Study questions on a nanobody against a DUF5348 domain-containing protein

Target, a bacterial DUF5348 domain-containing protein: MQPLLQPLRIPAGWLVQYNNGLYEIDPNPELVPEADGWWIFKEDMLTLWHERHNRLLDVGWYPEGNLEEGHYGLVMYEGDFTGELLYEFKTRDRTVLVAEIERLLWEVSCT
Starting nanobody, numbered sequentially from its first residue: QVKLEESGGGSVQTGGSLRLTCAASGRTSSIKIMGWFRQAPGKEREFVSGISLRRDLTGYADSVKGRFTISRDNAKNTVDLQMNSLKPEDTAIYYCAARGTSHLRFDPESVDYWGQGTQVTVSS

In silico complex, binder last:
């Protein structure tokens, strides 16, 4: 059974540039079969781009597939992934991650 | 483990164009980012351009934006750098670079695999 995508409140101005799955499932090794970690908890989960402010927001799980010791990585760049790193946040908690994503998206949209 | 081979370097006059190709072989499925760095005599190796192999995101150094275009062919495991409107300041050894992680800034310290380099010379 494939998990559902994590709902996100995305304000105006942000475009989904890449979505290969930030899922609504916690990184609990007891609940996620070992074989599924690689496709559920991967580095390339979600990328959002704000054209007007030229901001790239990127979400992934690092190290890819490692539920035991990995974490969500949330970063924001000026421009693209080779530009200035404006923000970096790490957490294992999906609820904390979602709150931080939505806070950053809103902050950029209100400037 | 991963081998990178550059081709397409050479000499050209100011205003000319060159196309560099980097071919990756070995355990290429582990590579998330490929790109190009360059080093002029007496200078540090500097970022030129990069591309995410899984998300098709690209990035460029300010000095080359609008003149250089990076592209990829995942079926051939190659990355090309089209260099237009070349200037004498673009003269350098160009190195292909690859990295196995996707979200951190792509700088020389984050590179996992380097090519041998190919000379690009732009005469006035």
């Amino acid at each position: 059974m494939q998990p559902l995508l994590q709902p996100l409140r995305i304000p105006a101005g942000w475009l989904v540039q890449y979505n290969n799955g930030l899922y609504e499932i916690d990184p609990n090794p007891e609940l996620v079969p070992e074989a599924d970690g690689w496709w559920i908890f991967k580095e390339d989960m979600l990328t959002l781009w704000h054209e007007r402010h030229n901001r790239l927001l990127d979400v992934g799980w690092y190290p890819e597939g490692n539920l035991e010791e990995g974490h969500y990585g949330l970063v924001m760049y000026e421009g693209d992934f080779t530009g200035e790193l404006l923000y970096e946040f790490k957490t294992r908690d999906r609820t904390v991650l979602v709150a931080e994503i939505e806070r950053l998206l809103w902050e950029v949209s209100c400037t | 483990q991963v081998k990178l081979e550059e081709s397409g370097g050479g000499s050209v006059q100011t205003g000319g164009s060159l196309r560099l190709t980097c071919a990756a072989s070995g355990r290429t499925s582990s590579i998330k980012i490929m790109g190009w760095f360059r080093q002029a005599p007496g200078k540090e190796r500097e970022f030129v351009s990069g591309i995410s192999l899984r998300r098709d995101l690209t990035g460029y150094a300010d000095s080359v934006k609008g003149r250089f275009t990076i592209s990829r062919d995942n079926a051939k495991n190659t990355v090309d750098l089209q260099m237009n409107s070349l200037k004498p300041e673009d003269t350098a050894i160009y190195y292909c670079a690859a990295r196995g992680t996707s979200h951190l800034r792509f700088d020389p310290e984050s590179v996992d695999y380097w090519g041998q380099g190919t000379q690009v010379t732009v005469s006035s």

The structures here are models, and each answer gives a computed shift in binding, not one observed in an experiment.

Q: The first candidate carries three substitutions in the starting design: R54G and R55K in the second binding loop (CDR2) and H103Y in the third (CDR3). Would you be able to tell me whether they damage the interface between this binder and the target?
A: No, they are predicted to benefit binding, and all three are carried forward. Arg54 had paired with target Glu64 and lain against Asp44; Gly54 makes only slight contact. Lys55 keeps its salt bridge to Asp58 and hydrogen bond to Thr47, but gives up Arg55's salt bridge to Asp44. His103 lay against Tyr62 and Val75, whereas Tyr103 rests on Tyr62 and Lys90 and hydrogen-bonds Glu88. Tyrosine probably suits this spot because it is both aromatic and polar, though the three effects cannot be separated.

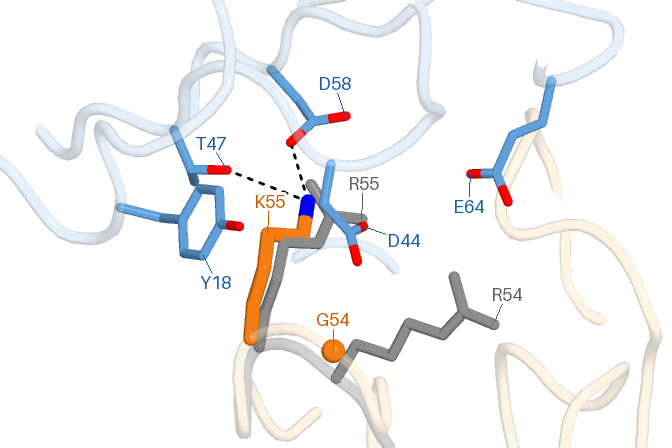
Close-up of R54G and R55K, with the old side chains in gray, the new ones in orange and target residues Tyr18, Asp44, Thr47, Asp58 and Glu64 in blue. Each close-up shows one of several predicted models, with close polar atoms joined by dashes; the text follows the consensus of the predictions, so the two can differ.

Q: The next candidate combines K32D in the first loop (CDR1) with I51H, S52F and G59P in CDR2. Does it bring about stronger binding than that of the best design so far?
A: No, binding is predicted to weaken greatly, so none of these is kept. Lys32 forms a salt bridge with target Glu64 and lies along Glu43. Aspartate reverses that charge and would likely be repelled by both acids. The other three positions make only slight contacts around Phe81. The model finds no dependable placement for this variant, so its new contacts cannot be read.

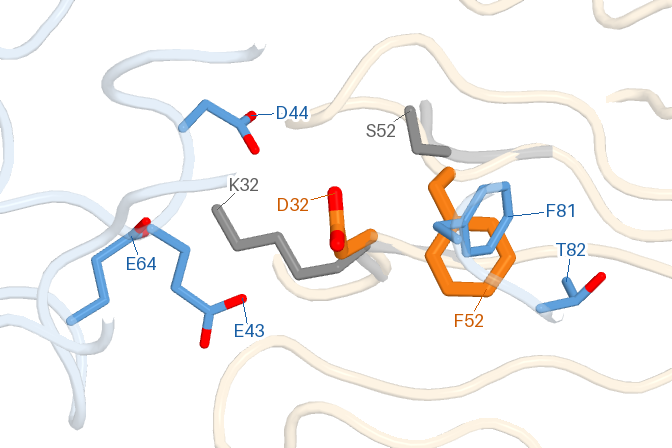
Close-up of K32D and S52F, laid onto the earlier design's pose, near target residues Glu43, Asp44, Glu64, Phe81 and Thr82.

Q: Another candidate makes the substitutions K55R in CDR2 and Y103H in CDR3, restoring the starting residues at both positions while keeping Gly54. Does it disrupt the binder's association with the target?
A: Yes, association is predicted to be severely disrupted, and Lys55 and Tyr103 stay. In the best design so far, Lys55 pairs with target Asp58, while Tyr103 lies on Tyr62 and hydrogen-bonds Glu88. Histidine is smaller than tyrosine and may fill that site less well. With no trustworthy pose for the variant, the share owed to each substitution is unknown.

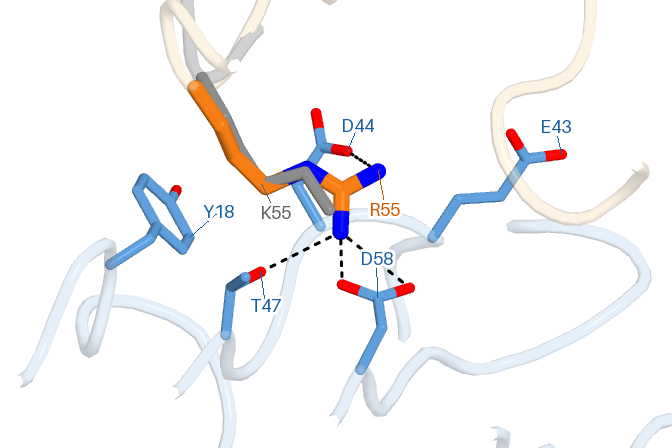
Close-up of K55R, with target residues Tyr18, Glu43, Asp44, Thr47 and Asp58.

Q: Two CDR2 substitutions, S52I and G59E, make up the next candidate. Indicate whether they raise, lower, or preserve binding to the target.
A: They are predicted to raise it, and both join the best design so far. Ser52 only grazed target Phe81; Ile52 rests firmly against it, a plausible gain from a larger, greasier side chain. Glu59 lies against Asp80 and Phe81, although its negative charge sits near that of Asp80. Elsewhere, Arg105 gains contact with Thr82 and a hydrogen bond to its backbone, so the benefit cannot be assigned to one substitution.

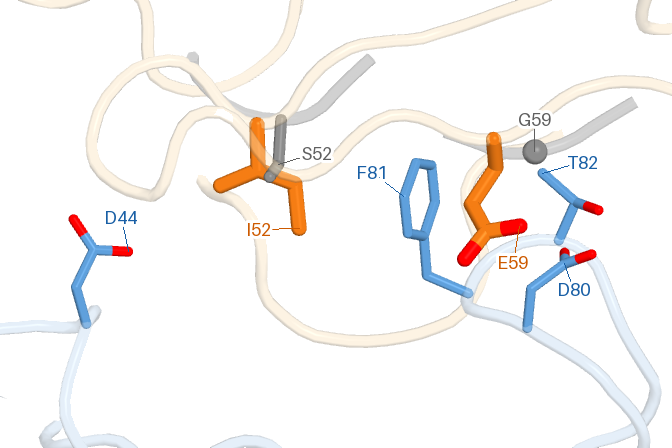
Close-up of S52I and G59E beside target residues Asp44, Asp80, Phe81 and Thr82.

Q: A further candidate joins K55R in CDR2 to G100L and Y103P in CDR3. Is it harmful or helpful to the complex with the target?
A: Harmful, by a wide margin in the prediction; the best design so far is unchanged. Arg55 holds every contact of Lys55 and adds a salt bridge to target Asp44, so its contacts do not explain the fall. Leu100 finds no lasting partner. Pro103 still touches Tyr62 but loses the contact with Val75 and the hydrogen bond to Glu88. Losing tyrosine's polar group is a likely contributor.

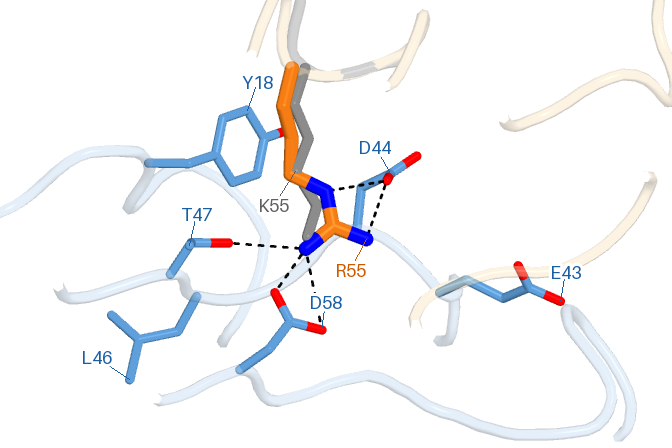
Close-up of K55R, with target residues Tyr18, Glu43, Asp44, Leu46, Thr47 and Asp58.

Q: Consider a candidate with G50A and I52V in CDR2 and T101Y and F106Y in CDR3. Would you be able to tell me whether it damages the interface between this binder and the target?
A: Yes, binding is predicted to suffer badly, and all four substitutions are dropped. Before the change, Gly50 lightly touches target Phe81, Ile52 lies against it, and Phe106 meets it through both side chain and backbone. Thr101 hydrogen-bonds Glu43. Tyrosine is much bulkier than threonine and may crowd that site, but the variant has no reliable pose to confirm this.

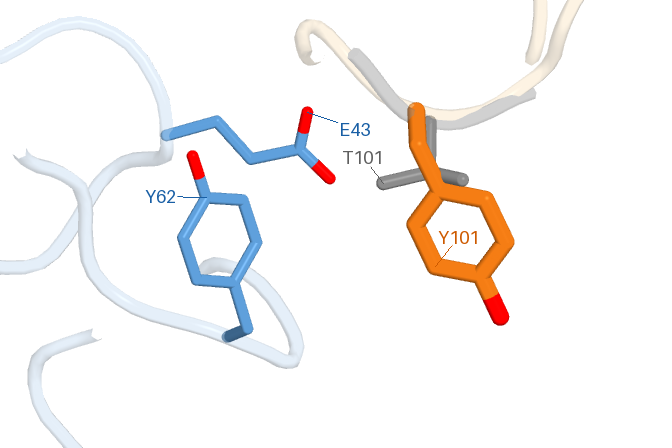
Close-up of T101Y, laid onto the earlier design's pose, near target residues Glu43 and Tyr62.

Q: The next candidate has G50Y and L57I in CDR2, with S102T and L104M in CDR3. Does it bring about stronger binding than that of the best design so far?
A: Yes, stronger binding is predicted, and all four substitutions are carried forward. Tyr50 now lies on target Phe81 and Thr82 and hydrogen-bonds the backbone of Phe81, where Gly50 had little to offer. Ile57 trades Phe81 for Thr47 while staying on Gln17. Thr102 keeps its bonds to Glu43 and adds one to Tyr62. Met104 retains its backbone hydrogen bond to Tyr77 but leaves Leu85. The larger, aromatic Tyr50 may help most, though no variant isolates it.

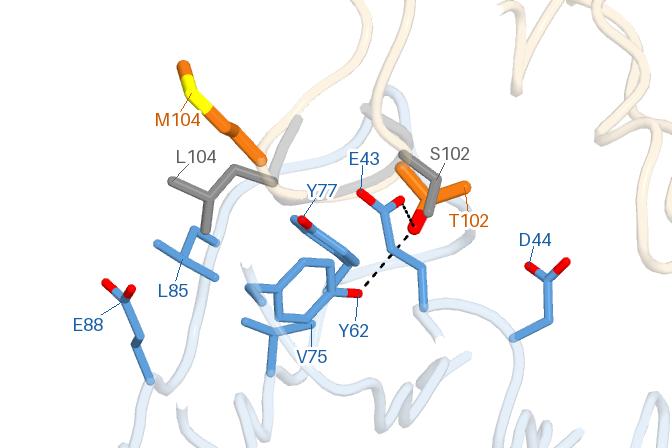
Close-up of S102T and L104M, with target residues Glu43, Asp44, Tyr62, Val75, Tyr77, Leu85 and Glu88.

Q: One candidate pairs Y50A in CDR2 with Y103M in CDR3. Does it disrupt the binder's association with the target?
A: Yes, association is predicted to be strongly disrupted, so both tyrosines remain. Ala50 still meets target Phe81 but loses Thr82 and the hydrogen bond to the Phe81 backbone. Met103 still rests on Tyr62 but loses Lys90 and the hydrogen bond to Glu88. Neither new side chain can form the hydrogen bonds that tyrosine made, a likely part of the cost.

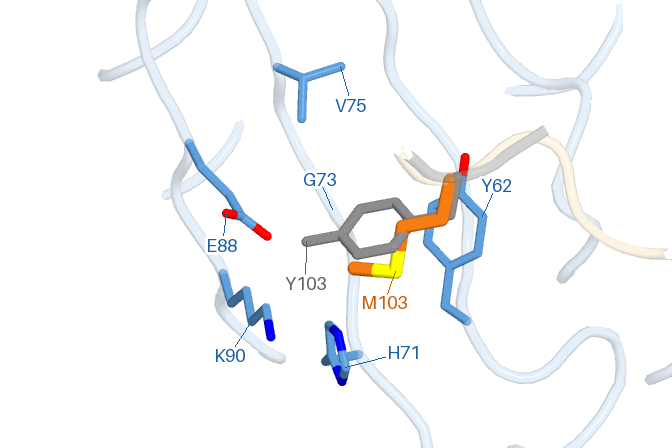
Close-up of Y103M around target residues Tyr62, His71, Gly73, Val75, Glu88 and Lys90.

Q: Three CDR3 substitutions come together in the next candidate: Y103V, R105N and F106N. Indicate whether they raise, lower, or preserve binding to the target.
A: They are predicted to lower it greatly, and the best design so far stands. Tyr103 bonds to target Glu88, and Arg105 lies on Tyr77 and Gly83 while hydrogen-bonding the Gly83 backbone. Phe106 links to Phe81 backbone to backbone. Valine cannot replace tyrosine's hydrogen bond, and asparagine is shorter than arginine. These are plausible losses, but the model gives no clear pose to test them.

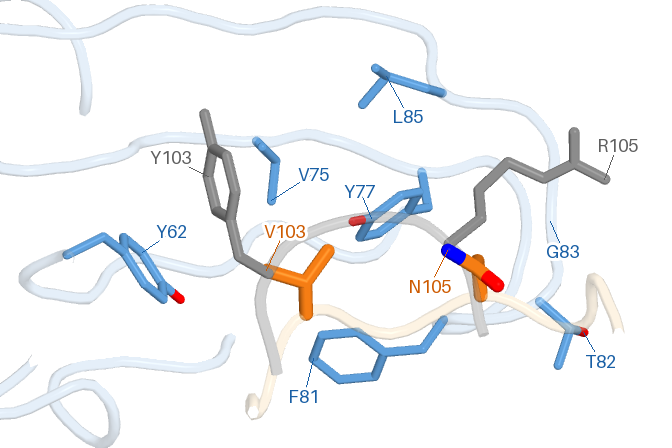
Close-up of Y103V and R105N, laid onto the earlier design's pose, near target residues Tyr62, Val75, Tyr77, Phe81, Thr82, Gly83 and Leu85.

Q: A candidate returns two positions to earlier residues, with E59G in CDR2 and M104L in CDR3. Is it harmful or helpful to the complex with the target?
A: Neither; the prediction is roughly neutral, and the best design so far keeps Glu59 and Met104. Gly59 only brushes target Asp80, but Tyr50 now reaches that residue. Leu104 regains Leu85 and keeps its backbone bond to Tyr77. Leucine and methionine are both hydrophobic, which may make them interchangeable here, though offsetting effects remain possible.

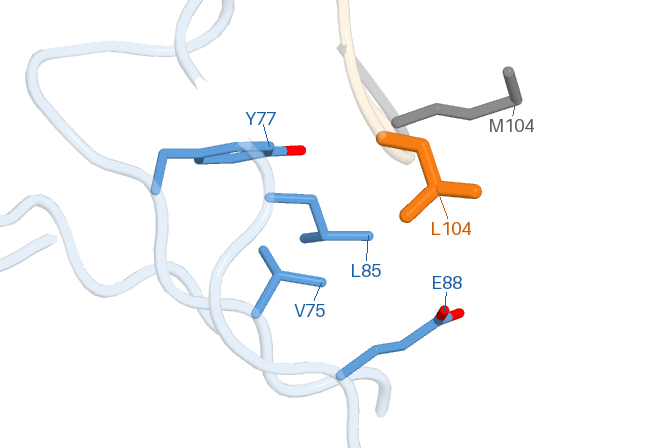
Close-up of M104L, with target residues Val75, Tyr77, Leu85 and Glu88.

Q: The next candidate changes all three loops, through K32L in CDR1, G54V in CDR2 and R105Q in CDR3. Would you be able to tell me whether it damages the interface between this binder and the target?
A: Yes, binding is predicted to suffer heavily, and nothing is carried forward. Lys32 pairs with target Glu64, a salt bridge that uncharged leucine cannot make. Gly54 touches Tyr18 and Asp44 only lightly, while Arg105 engages Tyr77 and Gly83. The loss of positive charge at position 32 is a reasonable suspect, but no firm pose emerges and the substitutions were not separated.

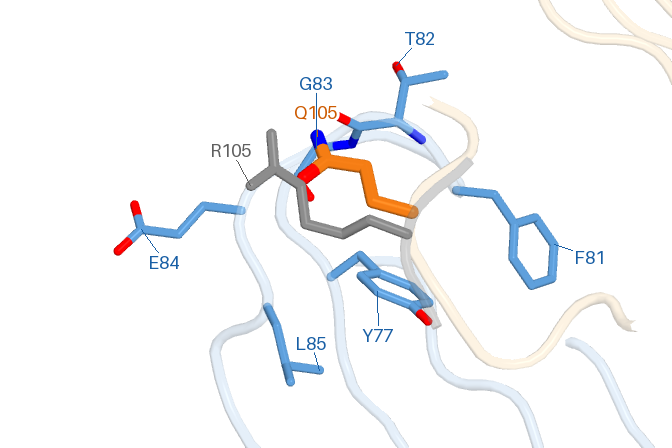
Close-up of R105Q, laid onto the earlier design's pose, near target residues Tyr77, Phe81, Thr82, Gly83, Glu84 and Leu85.

Q: Two CDR2 substitutions, I52F and E59R, form another candidate. Does it bring about stronger binding than that of the best design so far?
A: No, binding is predicted to weaken, so Ile52 and Glu59 stay. Phe52 still lies against target Phe81, and Arg59 still lies against Asp80. Arginine even removes the like charges that Glu59 had placed near Asp80. Lys32 loses its contact with Glu43, but these contacts do not clearly account for the result.

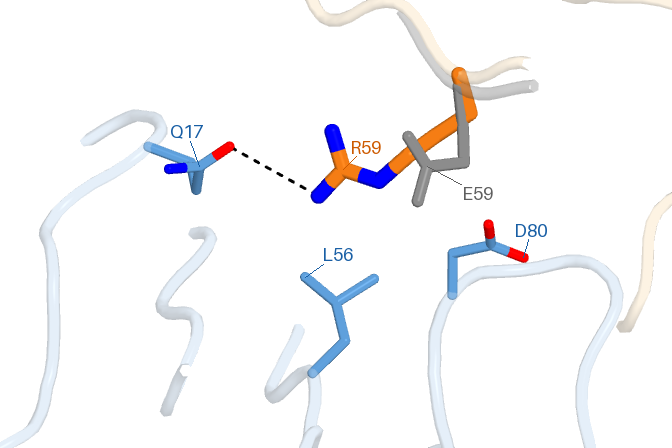
Close-up of E59R beside target residues Gln17, Leu56 and Asp80.

Q: The next candidate has K32L in CDR1, Y50L in CDR2, and G100D and Y103W in CDR3. Does it disrupt the binder's association with the target?
A: Yes, a large disruption is predicted, and the best design so far is retained. Lys32 pairs with target Glu64, Tyr50 bonds to the Phe81 backbone, and Tyr103 bonds to Glu88. Gly100 lies close to Glu43, so Asp100 would bring a second negative charge there, probably an unfavorable one. The variant has no dependable pose, and the four effects are entangled.

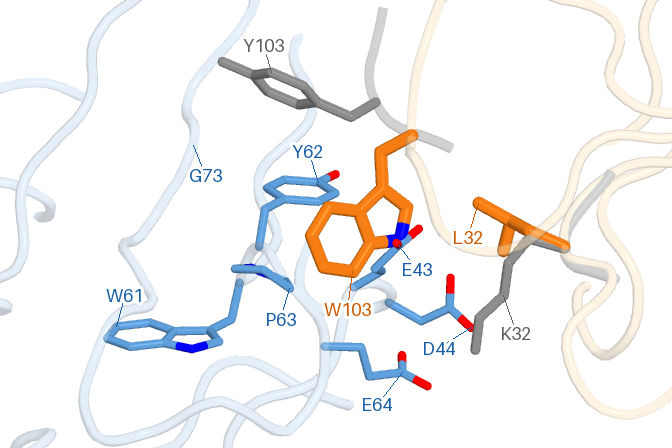
Close-up of K32L and Y103W, laid onto the earlier design's pose, near target residues Glu43, Asp44, Trp61, Tyr62, Pro63, Glu64 and Gly73.

Q: A candidate brings Y50G, I52T and E59G in CDR2 together with T102S in CDR3. Indicate whether it raises, lowers, or preserves binding to the target.
A: It is predicted to lower it greatly, and none of the four is kept. Gly50 merely brushes target Phe81, losing Thr82 and the hydrogen bond that Tyr50 made. Thr52 still reaches Phe81, Gly59 makes slight contacts, and Ser102 keeps Glu43 but not Tyr62. Arg105 also releases Tyr77 and the Gly83 backbone. Removing the large Tyr50 side chain probably contributes.

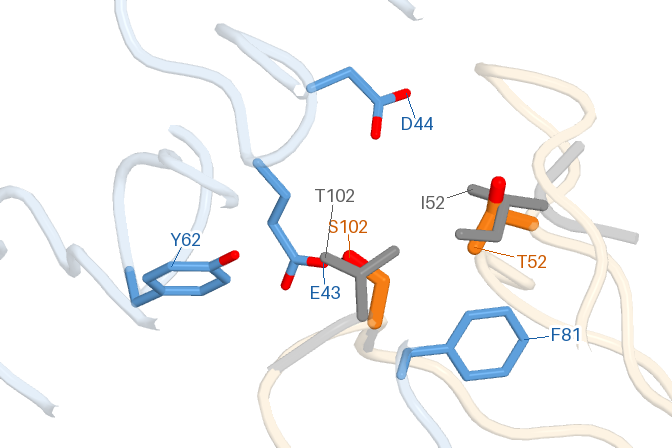
Close-up of I52T and T102S, with target residues Glu43, Asp44, Tyr62 and Phe81.

Q: The next candidate contains G54R and E59G in CDR2 and D107V in CDR3. Is it harmful or helpful to the complex with the target?
A: Neither; binding is predicted to be about the same, and the best design so far is unchanged. Arg54 gains salt bridges to target Asp44 and Glu64, as its positive charge would allow. Against that, Gly59 only grazes Asp80 and Thr102 loses its hydrogen bond to Tyr62. Position 107 has no lasting target contact with either residue. Gains and losses may balance.

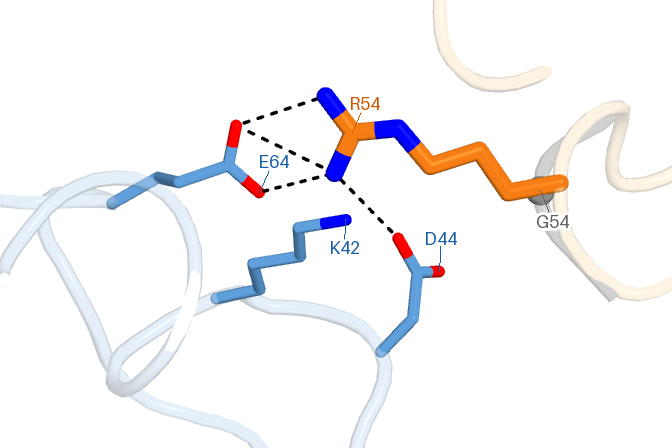
Close-up of G54R, with target residues Lys42, Asp44 and Glu64.

Q: Another candidate uses E59P in CDR2 with Y103F and M104W in CDR3. Would you be able to tell me whether it damages the interface between this binder and the target?
A: Yes, binding is predicted to suffer greatly, so all three are set aside. Phenylalanine keeps tyrosine's aromatic ring but lacks the hydroxyl, so the hydrogen bond to target Glu88 is likely lost. Met104 bonds to Tyr77 through its backbone, and Glu59 lies on Asp80. Tryptophan's bulk or proline's rigidity could matter equally, and the uncertain pose cannot settle it.

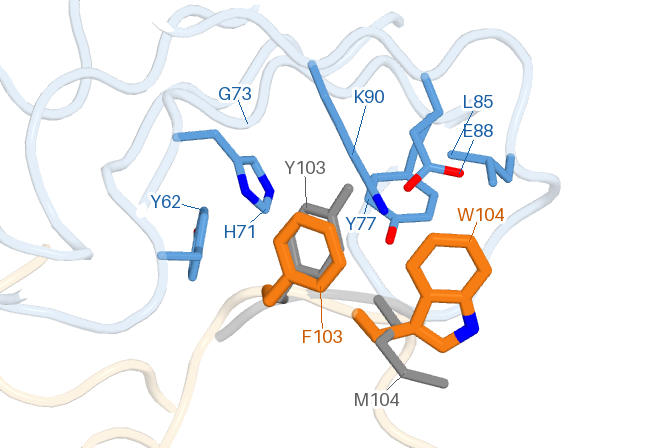
Close-up of Y103F and M104W around target residues Tyr62, His71, Gly73, Tyr77, Leu85, Glu88 and Lys90.

Q: The next candidate has I52N, K55S and I57G in CDR2, and F106N in CDR3. Does it bring about stronger binding than that of the best design so far?
A: No, binding is predicted to weaken greatly, and the original four residues stay. Lys55 makes a salt bridge to target Asp58 that neutral serine cannot replace. Ile52 lies on Phe81, and Ile57 on Gln17 and Thr47; asparagine and glycine offer less hydrophobic surface. These losses plausibly add up, though the variant's pose is too unsure to show how.

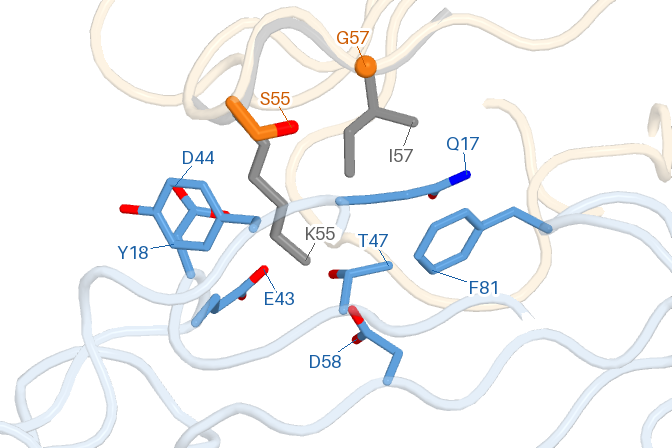
Close-up of K55S and I57G, laid onto the earlier design's pose, near target residues Gln17, Tyr18, Glu43, Asp44, Thr47, Asp58 and Phe81.

Q: Two small CDR2 substitutions, G54A and E59D, form another candidate. Does it disrupt the binder's association with the target?
A: Yes, some disruption is predicted, and Gly54 and Glu59 remain. Ala54 rests on target Asp44 more fully than glycine did, and Asp59 keeps both the contact with Asp80 and the nearby like charge. Lys32 gains a salt bridge to Asp44 but leaves Glu43, while Thr102 loses its bond to Tyr62. The contacts give no clear reason for the decline.

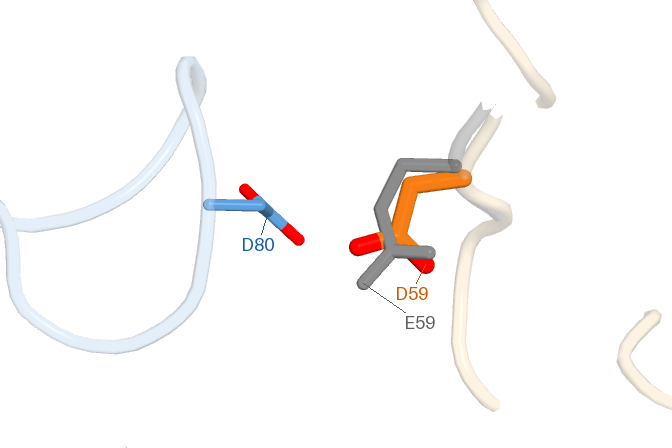
Close-up of E59D beside target residue Asp80.

Q: The next candidate makes three substitutions in CDR3: T102I, Y103T and R105K. Indicate whether they raise, lower, or preserve binding to the target.
A: They are predicted to lower it greatly, and none is adopted. Thr102's side chain hydrogen-bonds target Glu43 and Tyr62, which isoleucine's cannot do. Tyr103 covers Tyr62 and bonds to Glu88; threonine is much smaller. Lysine keeps Arg105's charge but not its shape. The lost polar contacts at position 102 are a likely factor, though no settled pose supports a finer account.

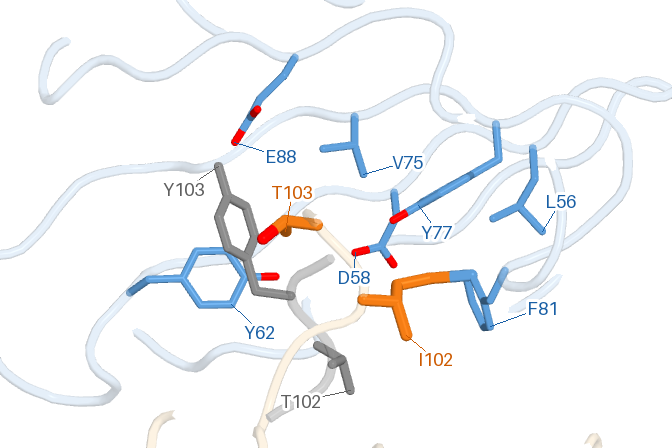
Close-up of T102I and Y103T, with target residues Leu56, Asp58, Tyr62, Val75, Tyr77, Phe81 and Glu88.

The best design overall is the one that gained G50Y, L57I, S102T and L104M on top of R54G, R55K, H103Y, S52I and G59E. It is predicted to bind far better than the starting design.

Final nanobody: QVKLEESGGGSVQTGGSLRLTCAASGRTSSIKIMGWFRQAPGKEREFVSYIILGKDITEYADSVKGRFTISRDNAKNTVDLQMNSLKPEDTAIYYCAARGTTYMRFDPESVDYWGQGTQVTVSS

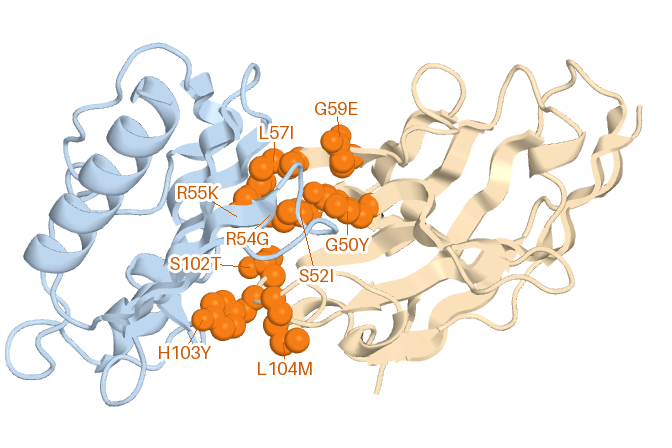
The whole final complex, with the target in pale blue, the binder in pale orange and the side chains that differ from the start as orange spheres.

What does this target want from a binder? The predictions favor positive charge facing its acidic patch: Lys32 near Glu43 and Glu64, and Lys55 near Asp58. Around Phe81, they favor a large aromatic at position 50 and a hydrophobic residue such as isoleucine at 52. In CDR3, they favor Thr102 for hydrogen bonds to Glu43 and Tyr62, Tyr103 for contact with Tyr62 and a bond to Glu88, and Arg105 beside Tyr77 and Gly83. Every candidate that replaced Tyr103 was predicted to be far worse, but always alongside other substitutions, so its own weight is unproven.

Some positions look more forgiving. Leucine or methionine may serve at 104, and glycine at 59 or arginine at 54 appeared in candidates predicted to match the best design. The predictions advise against putting acidic or greasy residues in place of Lys32, shrinking Tyr50, or stripping the polar groups from positions 102 and 103. They also warn that keeping contacts is not enough: Arg55 kept those of Lys55, yet the candidates that restored it, each with other substitutions, fell far behind.